User: How can a small protein grip a site that mixes exposed tryptophans and prolines with charged side chains and open backbone? The target is 16S rRNA (adenine(1408)-N(1))-methyltransferase from Actinomycetes.

Target sequence: MRRVTGKQVVDLTAEQFTELRAQYTSVLLDVGTGDGKHPLHLARKHPDQLVIGLDAAPDNFRKTAGKAAAKPAKGGLANLVYLWHAAEALPPELRDIDELHVLMPWGSLLRGVLDTEGAMLRQLAACCRPGADFLVTLNLHAWRPPVPEVGETAEPTPESATEVLAKAYATAGWQLEAAAYLTPEEIAELSTSWTRRLNSSRDQLDVLALRGKIA

Starting minibinder: MRQKVKDYIDKFLKEEFDLKPSDYNLYSYKEGDEILVKAIIKNPSKGSASAFMFVFRFDKDKPKAIEIEPNRR

Folding the sequences together gives this model.
């Protein structure tokens, strides 16, 4: 697998990945990790978990990946790995994931988690252990004026997610258990870049969280 | 769109993210008594946050909220 360690890309072999994951109680995958700050935050908070940030655009997380690959004395984290892969073409070595995050997706990743044919959902499920927990968060501004990014579907609500998205998810092996709006405090916990710029937007229903299990 | 609103957005994006006005397009929408402005980043790999959308809310000319969409693929 293409592991990013800052400016360098090194091969993480199947054997090396097996040895690495054996040191931890569980494995979390953040698909479409962007700037990589979410998995960095989780790896610091949960030293017993292996945390993997994955994105097709490594330049966005390269700085954070360099911090992770540093020596422990310089703030490096042995339980944090960044991978350069597309969600549509996950490496076969990436297996038995216990927790799956798809946070604030955009572009092809966003369309993939909304697609009722479920091709991306099946690929993501294939890397997960049976009974893995998932979290998908949707920025609802993707549906809203001006210039909505998504025009093909109505803006999801907790009710429409449970009625429409849950059916598509189930065909791909995703059991949707909860759909709810996030509070500003919950948003802050998931995206440090987001909340650092958000000032006093109280009672906004801007992020929908989809939670459940992968069969 | 009011010049004070644009000036606030341009200053914020320059100071916080090192983005110039040529790096984004602004789209405004009136939502009741509020003005919502989306800044859509032309190249999502630009700036320090690797973001491609900012959402600003104003009560007339007074800023109320700023939201950021991280670049994810």
């Amino acid at each position: 697998m293409r592991r990013v360690t800052g400016k360098q890309v090194v091969d993480l072999t199947a054997e090396q990945f097996t040895e690495l994951r054996a040191q931890y109680t569980s494995v979390l995958l953040d698909v479409g990790t962007g700037d990589g700050k979410h998995p960095l935050h989780l790896a610091r908070k949960h030293p017993d978990q292996l945390v993997i940030g994955l994105d097709a655009a490594p330049d966005n997380f390269r700085k954070t990946a360099g911090k992770a690959a540093a020596k422990p004395a310089k703030g490096g984290l042995a339980n944090l790995v960044y991978l350069w892969h597309a969600a549509e073409a996950l490496p076969p070595e990436l297996r038995d994931i216990d927790e799956l995050h798809v946070l604030m997706p955009w572009g092809s990743l966003l369309r993939g988690v909304l697609d009722t044919e479920g091709a991306m959902l099946r690929q993501l499920a294939a890397c997960c252990r049976p009974g893995a927990d998932f979290l998908v968060t949707l920025n609802l501004h993707a549906w809203r004026p001006p210039v909505p990014e998504v025009g093909e579907t109505a803006e999801p609500t907790p009710e429409s997610a449970t009625e429409v998205l849950a059916k598509a998810y189930a065909t791909a092996g995703w059991q949707l258990e909860a759909a709810a709006y996030l509070t500003p405090e919950e948003i802050a916990e998931l995206s440090t870049s987001w909340t650092r710029r958000l000032n006093s937007s109280r009672d906004q229903l801007d992020v929908l969280a989809l939670r459940g299990k992968i069969a | 769109m009011r010049q004070k609103v644009k000036d606030y957005i341009d200053k914020f994006l320059k100071e916080e993210f090192d983005l110039k006005p040529s790096d984004y397009n602004l789209y405004s929408y009136k939502e009741g008594d509020e003005i919502l402005v989306k800044a859509i980043i032309k190249n999502p790999s630009k700036g320090s946050a690797s973001a491609f959308m900012f959402v600003f809310r104003f009560d007339k000319d007074k800023p109320k909220a700023i939201e950021i969409e991280p670049n994810r693929r």

Model: It has to cover nonpolar surfaces while finding partners for the polar groups it takes out of water. All structures and binding effects here are computed predictions, not experimental measurements.

User: The first trial changes binder tyrosine 27 to isoleucine and lysine 64 to tyrosine. What happens?

Model: The pair is predicted to destabilize the complex greatly, so the starting design remains the current lead. Tyr27 rests against target Pro146 and Val147, while Lys64 grazes target Asn199 and Ser200. The variant cannot be placed reliably, so its contacts offer no explanation.

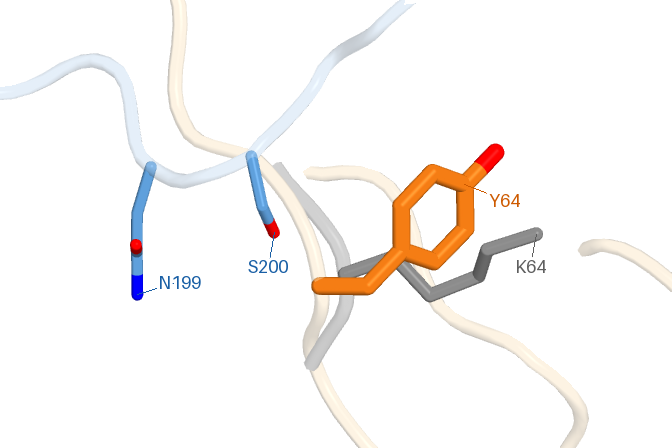
Lysine 64 to tyrosine, overlaid on the earlier pose, with the old side chain gray, the new one orange, and target Asn199 and Ser200 blue. Throughout, dashed lines are the polar contacts of just the one model drawn; the text counts only contacts that most of the models share.

User: And lysine 64 to asparagine alone?

Model: Predicted stability is about the same, and the change is dropped. Asn64 also only skims the target loop around Asn199, suggesting that neither side chain contributes much.

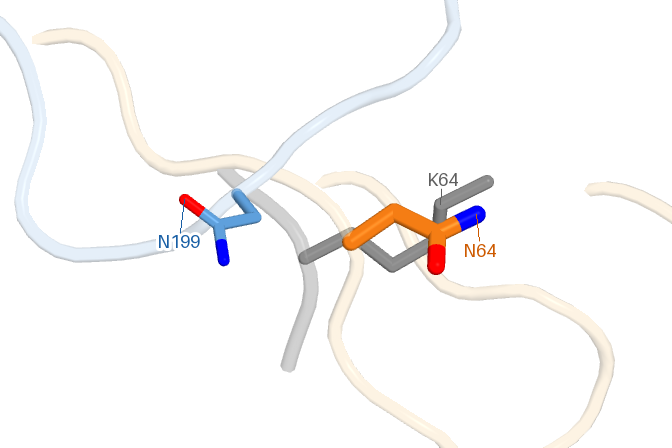
Lysine 64 to asparagine, beside target Asn199.

User: What about phenylalanine 52 to glycine with glutamate 69 to phenylalanine?

Model: This design is far more likely to bind, by the model, and becomes the current lead. Gly52 gives up contact with target Trp106. Glu69 hydrogen-bonds to target Asn139, whereas Phe69 lies against Met104, Asn139, His141 and Val207. The ring plausibly fills this partly nonpolar patch better, though the trial does not separate the changes.

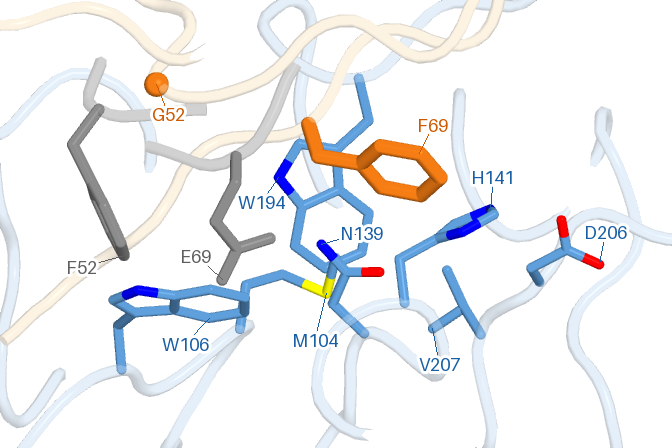
Glutamate 69 to phenylalanine and phenylalanine 52 to glycine, near target Met104, Trp106, Asn139 and His141.

User: Arginine 57 to histidine, with asparagine 71 to leucine?

Model: The model finds binding about equally likely, so neither is kept. His57 escapes the like charges of target Arg144 and Arg202 but loses a salt bridge to Asp206. Position 71 trades contact with target Trp106 and a hydrogen bond to Asn139 for contact with Asn60. Gains and losses may cancel.

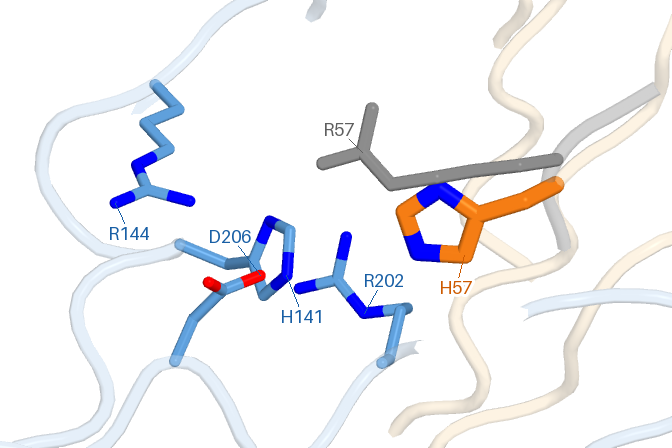
Arginine 57 to histidine, among target His141, Arg144, Arg202 and Asp206.

User: How does asparagine 71 to methionine fare?

Model: It is predicted to stabilize the complex and joins the current lead. Met71 loses the hydrogen bond to target Asn139 but, unlike leucine, stays against Trp106. Its flexible, sulfur-containing chain probably suits that aromatic surface. Binder Ser50 also gains a hydrogen bond to target Asp35.

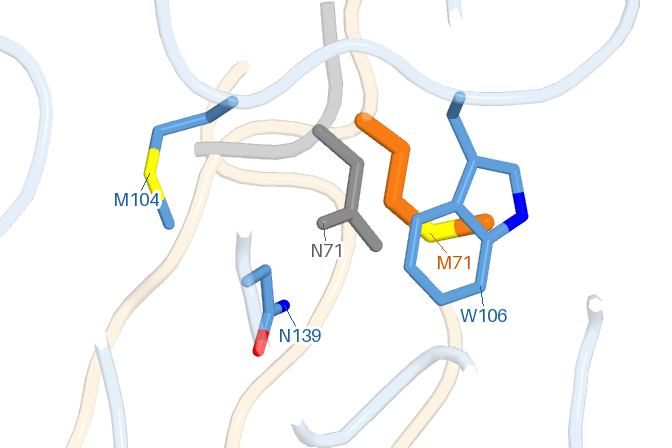
Asparagine 71 to methionine, with target Met104, Trp106 and Asn139.

User: Phenylalanine 17 to tryptophan, plus isoleucine 66 to glutamine?

Model: Binding becomes less likely, by the model, and both are discarded. Phe17 touches target Trp194, while Trp17 merely brushes Ser193. Gln66 still meets target Leu198 but lacks Ile66's backbone hydrogen bonds to target Thr195 and Arg196. Either loss could matter.

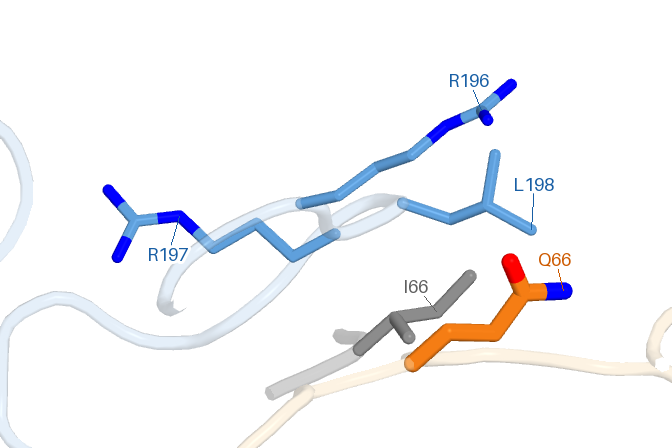
Isoleucine 66 to glutamine, alongside target Arg196, Arg197 and Leu198.

User: What follows from proline 63 to glutamine and arginine 72 to asparagine?

Model: A large destabilization is predicted, so the current lead stands. Arg72 forms a salt bridge with target Asp30 and hydrogen-bonds to the backbone of Gly32, Thr33, Met104 and Trp106. Pro63 leans on target Leu198. Neither replacement holds a lasting contact, and the binder shifts. Losing the arginine's network is a likely contributor.

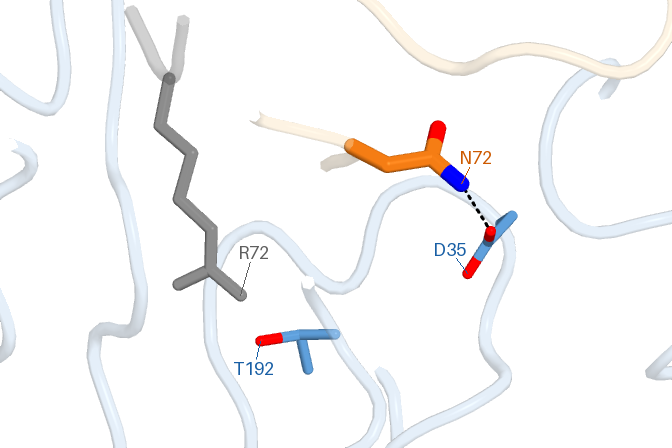
Arginine 72 to asparagine, with the old binder overlaid on the new pose near target Asp35 and Thr192.

User: And phenylalanine 69 to histidine?

Model: This is predicted to destabilize the complex, so Phe69 stays. His69 hydrogen-bonds to target Asn139 but gives up packing against Met104, Asn139, His141 and Ser193. Glutamate also offers a hydrogen bond here, so broad nonpolar contact appears worth more.

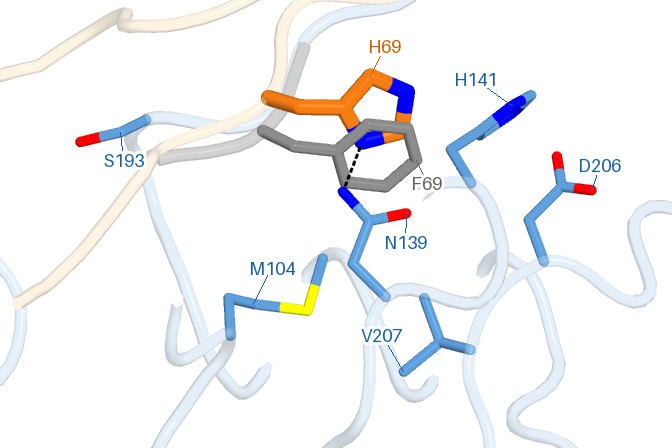
Phenylalanine 69 to histidine, facing target Met104, Asn139, His141 and Ser193.

User: Serine 45 to asparagine, together with arginine 57 to tyrosine?

Model: The result is more likely to bind, by the model, and both enter the current lead. Asn45, like serine, hydrogen-bonds to target Asn60. Tyr57 removes a positive charge near target Arg144 and Arg202, lies against Arg202 and hydrogen-bonds to His141. Those contacts, which histidine hardly makes, may explain the gain, although Asn45 could share in it.

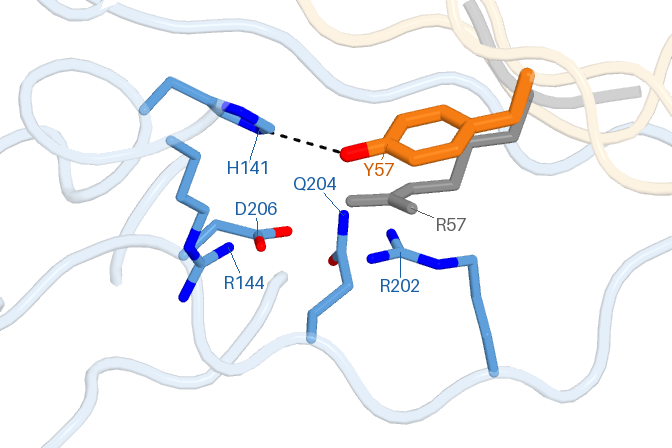
Arginine 57 to tyrosine, among target His141, Arg144 and Arg202.

User: What of tyrosine 27 to threonine and tyrosine 29 to methionine?

Model: They are predicted to destabilize the complex greatly and are not kept. Thr27 still touches target Pro146 and Val147, and Met29 still touches target Pro145 and Pro146, so the partners alone do not explain it. Aromatic rings may cover prolines better. Binder Lys64 also loses its backbone bonds to target Leu198 and Asn199.

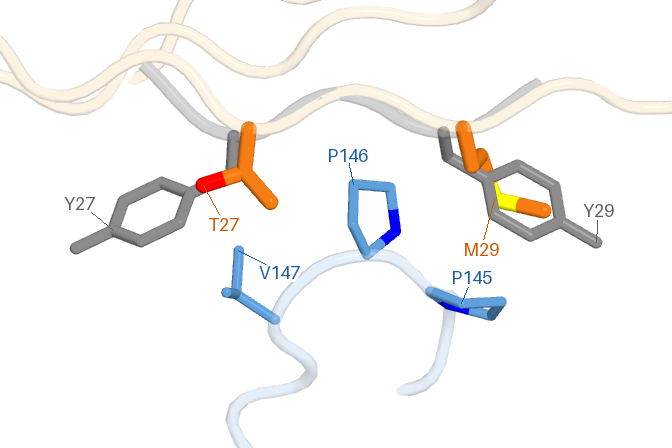
Tyrosine 27 to threonine and tyrosine 29 to methionine, by target Pro145, Pro146 and Val147.

User: Tyrosine 57 to isoleucine, with proline 63 to asparagine?

Model: By the model, this variant is far less likely to bind, leaving the current lead in place. Ile57 retains contact with target Arg202 but loses the hydrogen bond to His141, and Asn63 lets go of target Leu198. The binder shifts, and Lys64's backbone pairing disappears. Both trials replacing Pro63 move the binder, hinting that proline steadies this strand, but neither isolates it.

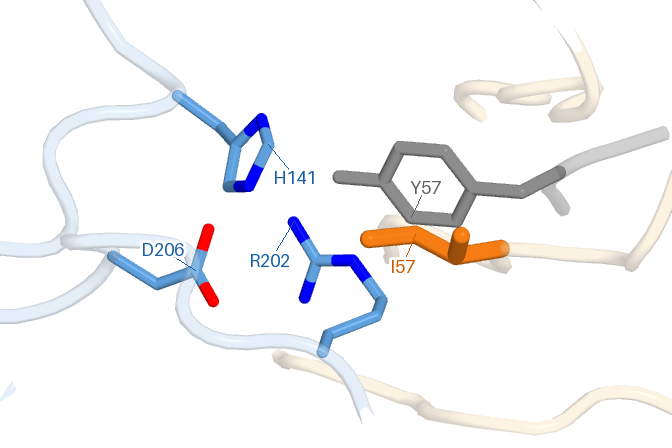
Tyrosine 57 to isoleucine, near target His141, Arg202 and Asp206.

User: How about isoleucine 68 to glutamate?

Model: Predicted stability is essentially unchanged, and Ile68 stays. Glu68 preserves the backbone bond and packing with target Trp194 and adds a hydrogen bond to it. The cost of taking a charge partly out of water may offset that addition.

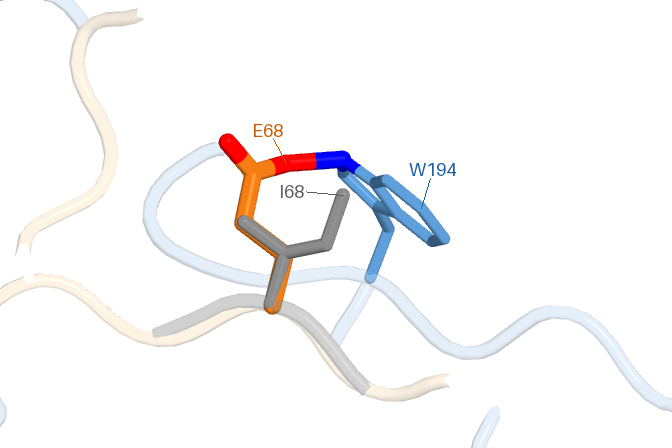
Isoleucine 68 to glutamate, beside target Trp194.

User: Leucine 36 to histidine?

Model: The change is predicted to destabilize the complex and is set aside. Leu36 only grazes target His141, Pro145 and Pro146, and His36 makes no persistent contact. Binder Ile66 also parts from target Trp194, but these small differences leave the cause unclear.

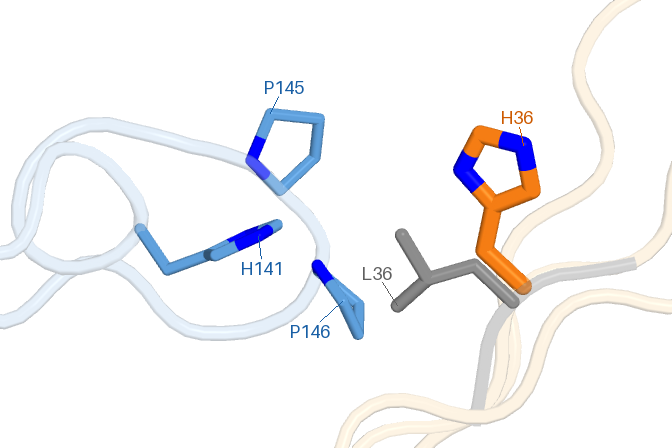
Leucine 36 to histidine, near target His141, Pro145 and Pro146.

User: Methionine 53 to tyrosine and arginine 72 to histidine?

Model: The design is about as likely to bind, by the model, so neither is adopted. Tyr53 keeps contact with target Trp106 and adds packing and a hydrogen bond with His141. His72 loses the salt bridge to target Asp30 yet, unlike asparagine, stays against Gly32 and Thr33 and keeps the backbone bonds to Met104 and Trp106. Either the salt bridge is dispensable or Tyr53 may compensate.

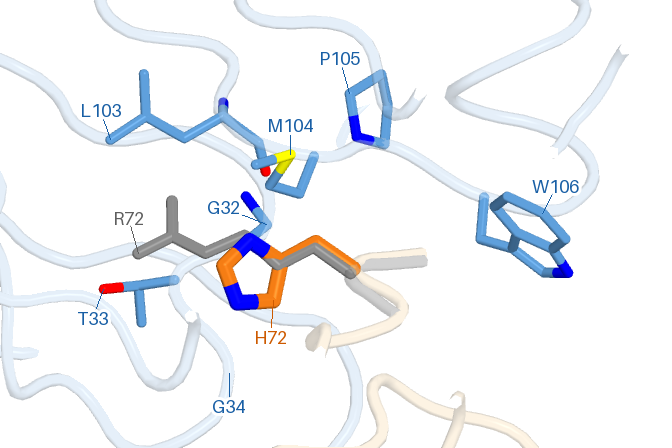
Arginine 72 to histidine, with target Gly32, Thr33, Leu103, Met104 and Trp106.

User: Methionine 71 to tyrosine, plus arginine 73 to isoleucine?

Model: Strong destabilization is predicted, and both are dropped. Ile73 touches target Trp106 as arginine does, but Tyr71 leaves that ring for target Asn60. Binder Arg72 loses its backbone bond to target Met104, and binder Phe12 and Ile66 lose target Trp194. The changes may disturb how the binder's tail sits.

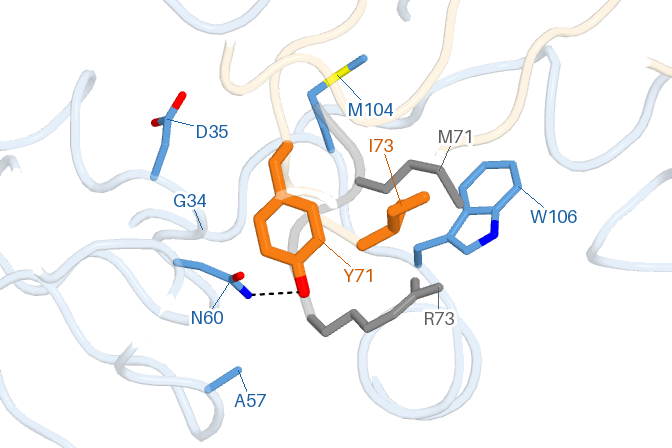
Methionine 71 to tyrosine and arginine 73 to isoleucine, with the old binder overlaid on the new pose near target Asn60, Met104 and Trp106.

User: Which design comes out best?

Model: The one combining serine 45 to asparagine, phenylalanine 52 to glycine, arginine 57 to tyrosine, glutamate 69 to phenylalanine and asparagine 71 to methionine. By the model, it is far more likely to bind than the start, and its interface is confidently predicted.

Its sequence: MRQKVKDYIDKFLKEEFDLKPSDYNLYSYKEGDEILVKAIIKNPNKGSASAGMFVFYFDKDKPKAIEIFPMRR

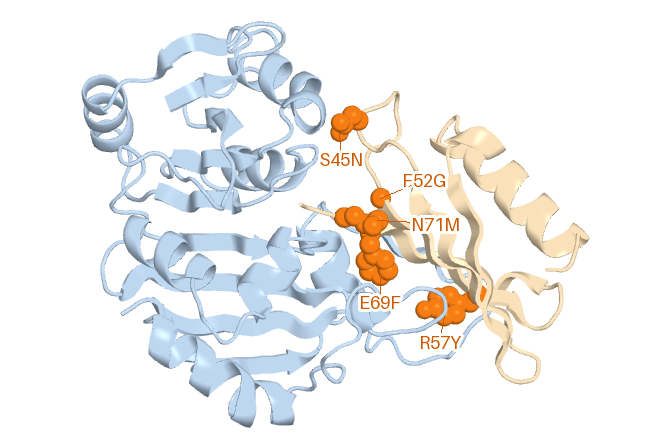
The whole final complex, with the target pale blue, the binder pale orange and the changed side chains as orange spheres.

User: So what does this target want from a binder?

Model: Most directly, the predictions favor a nonpolar ring at binder position 69, against target Met104, Asn139 and His141, and methionine at 71, against target Trp106. Paired changes suggest tyrosines at 27 and 29 over the target's prolines, tyrosine at 57 between target His141 and Arg202, and proline at 63 beside target Leu198.

Binder positions 64, 66 and 68 pair with the target backbone between Trp194 and Asn199, and 64 and 68 tolerate some side-chain variation. Position 72 appears to need a side chain that hydrogen-bonds to the target's Gly32 loop, as arginine and histidine do.

The predictions disfavor histidine at 36 or 69 and, less certainly, glutamine at 66, tyrosine at 71 and asparagine at 72. They also caution against giving up broad packing for a hydrogen bond.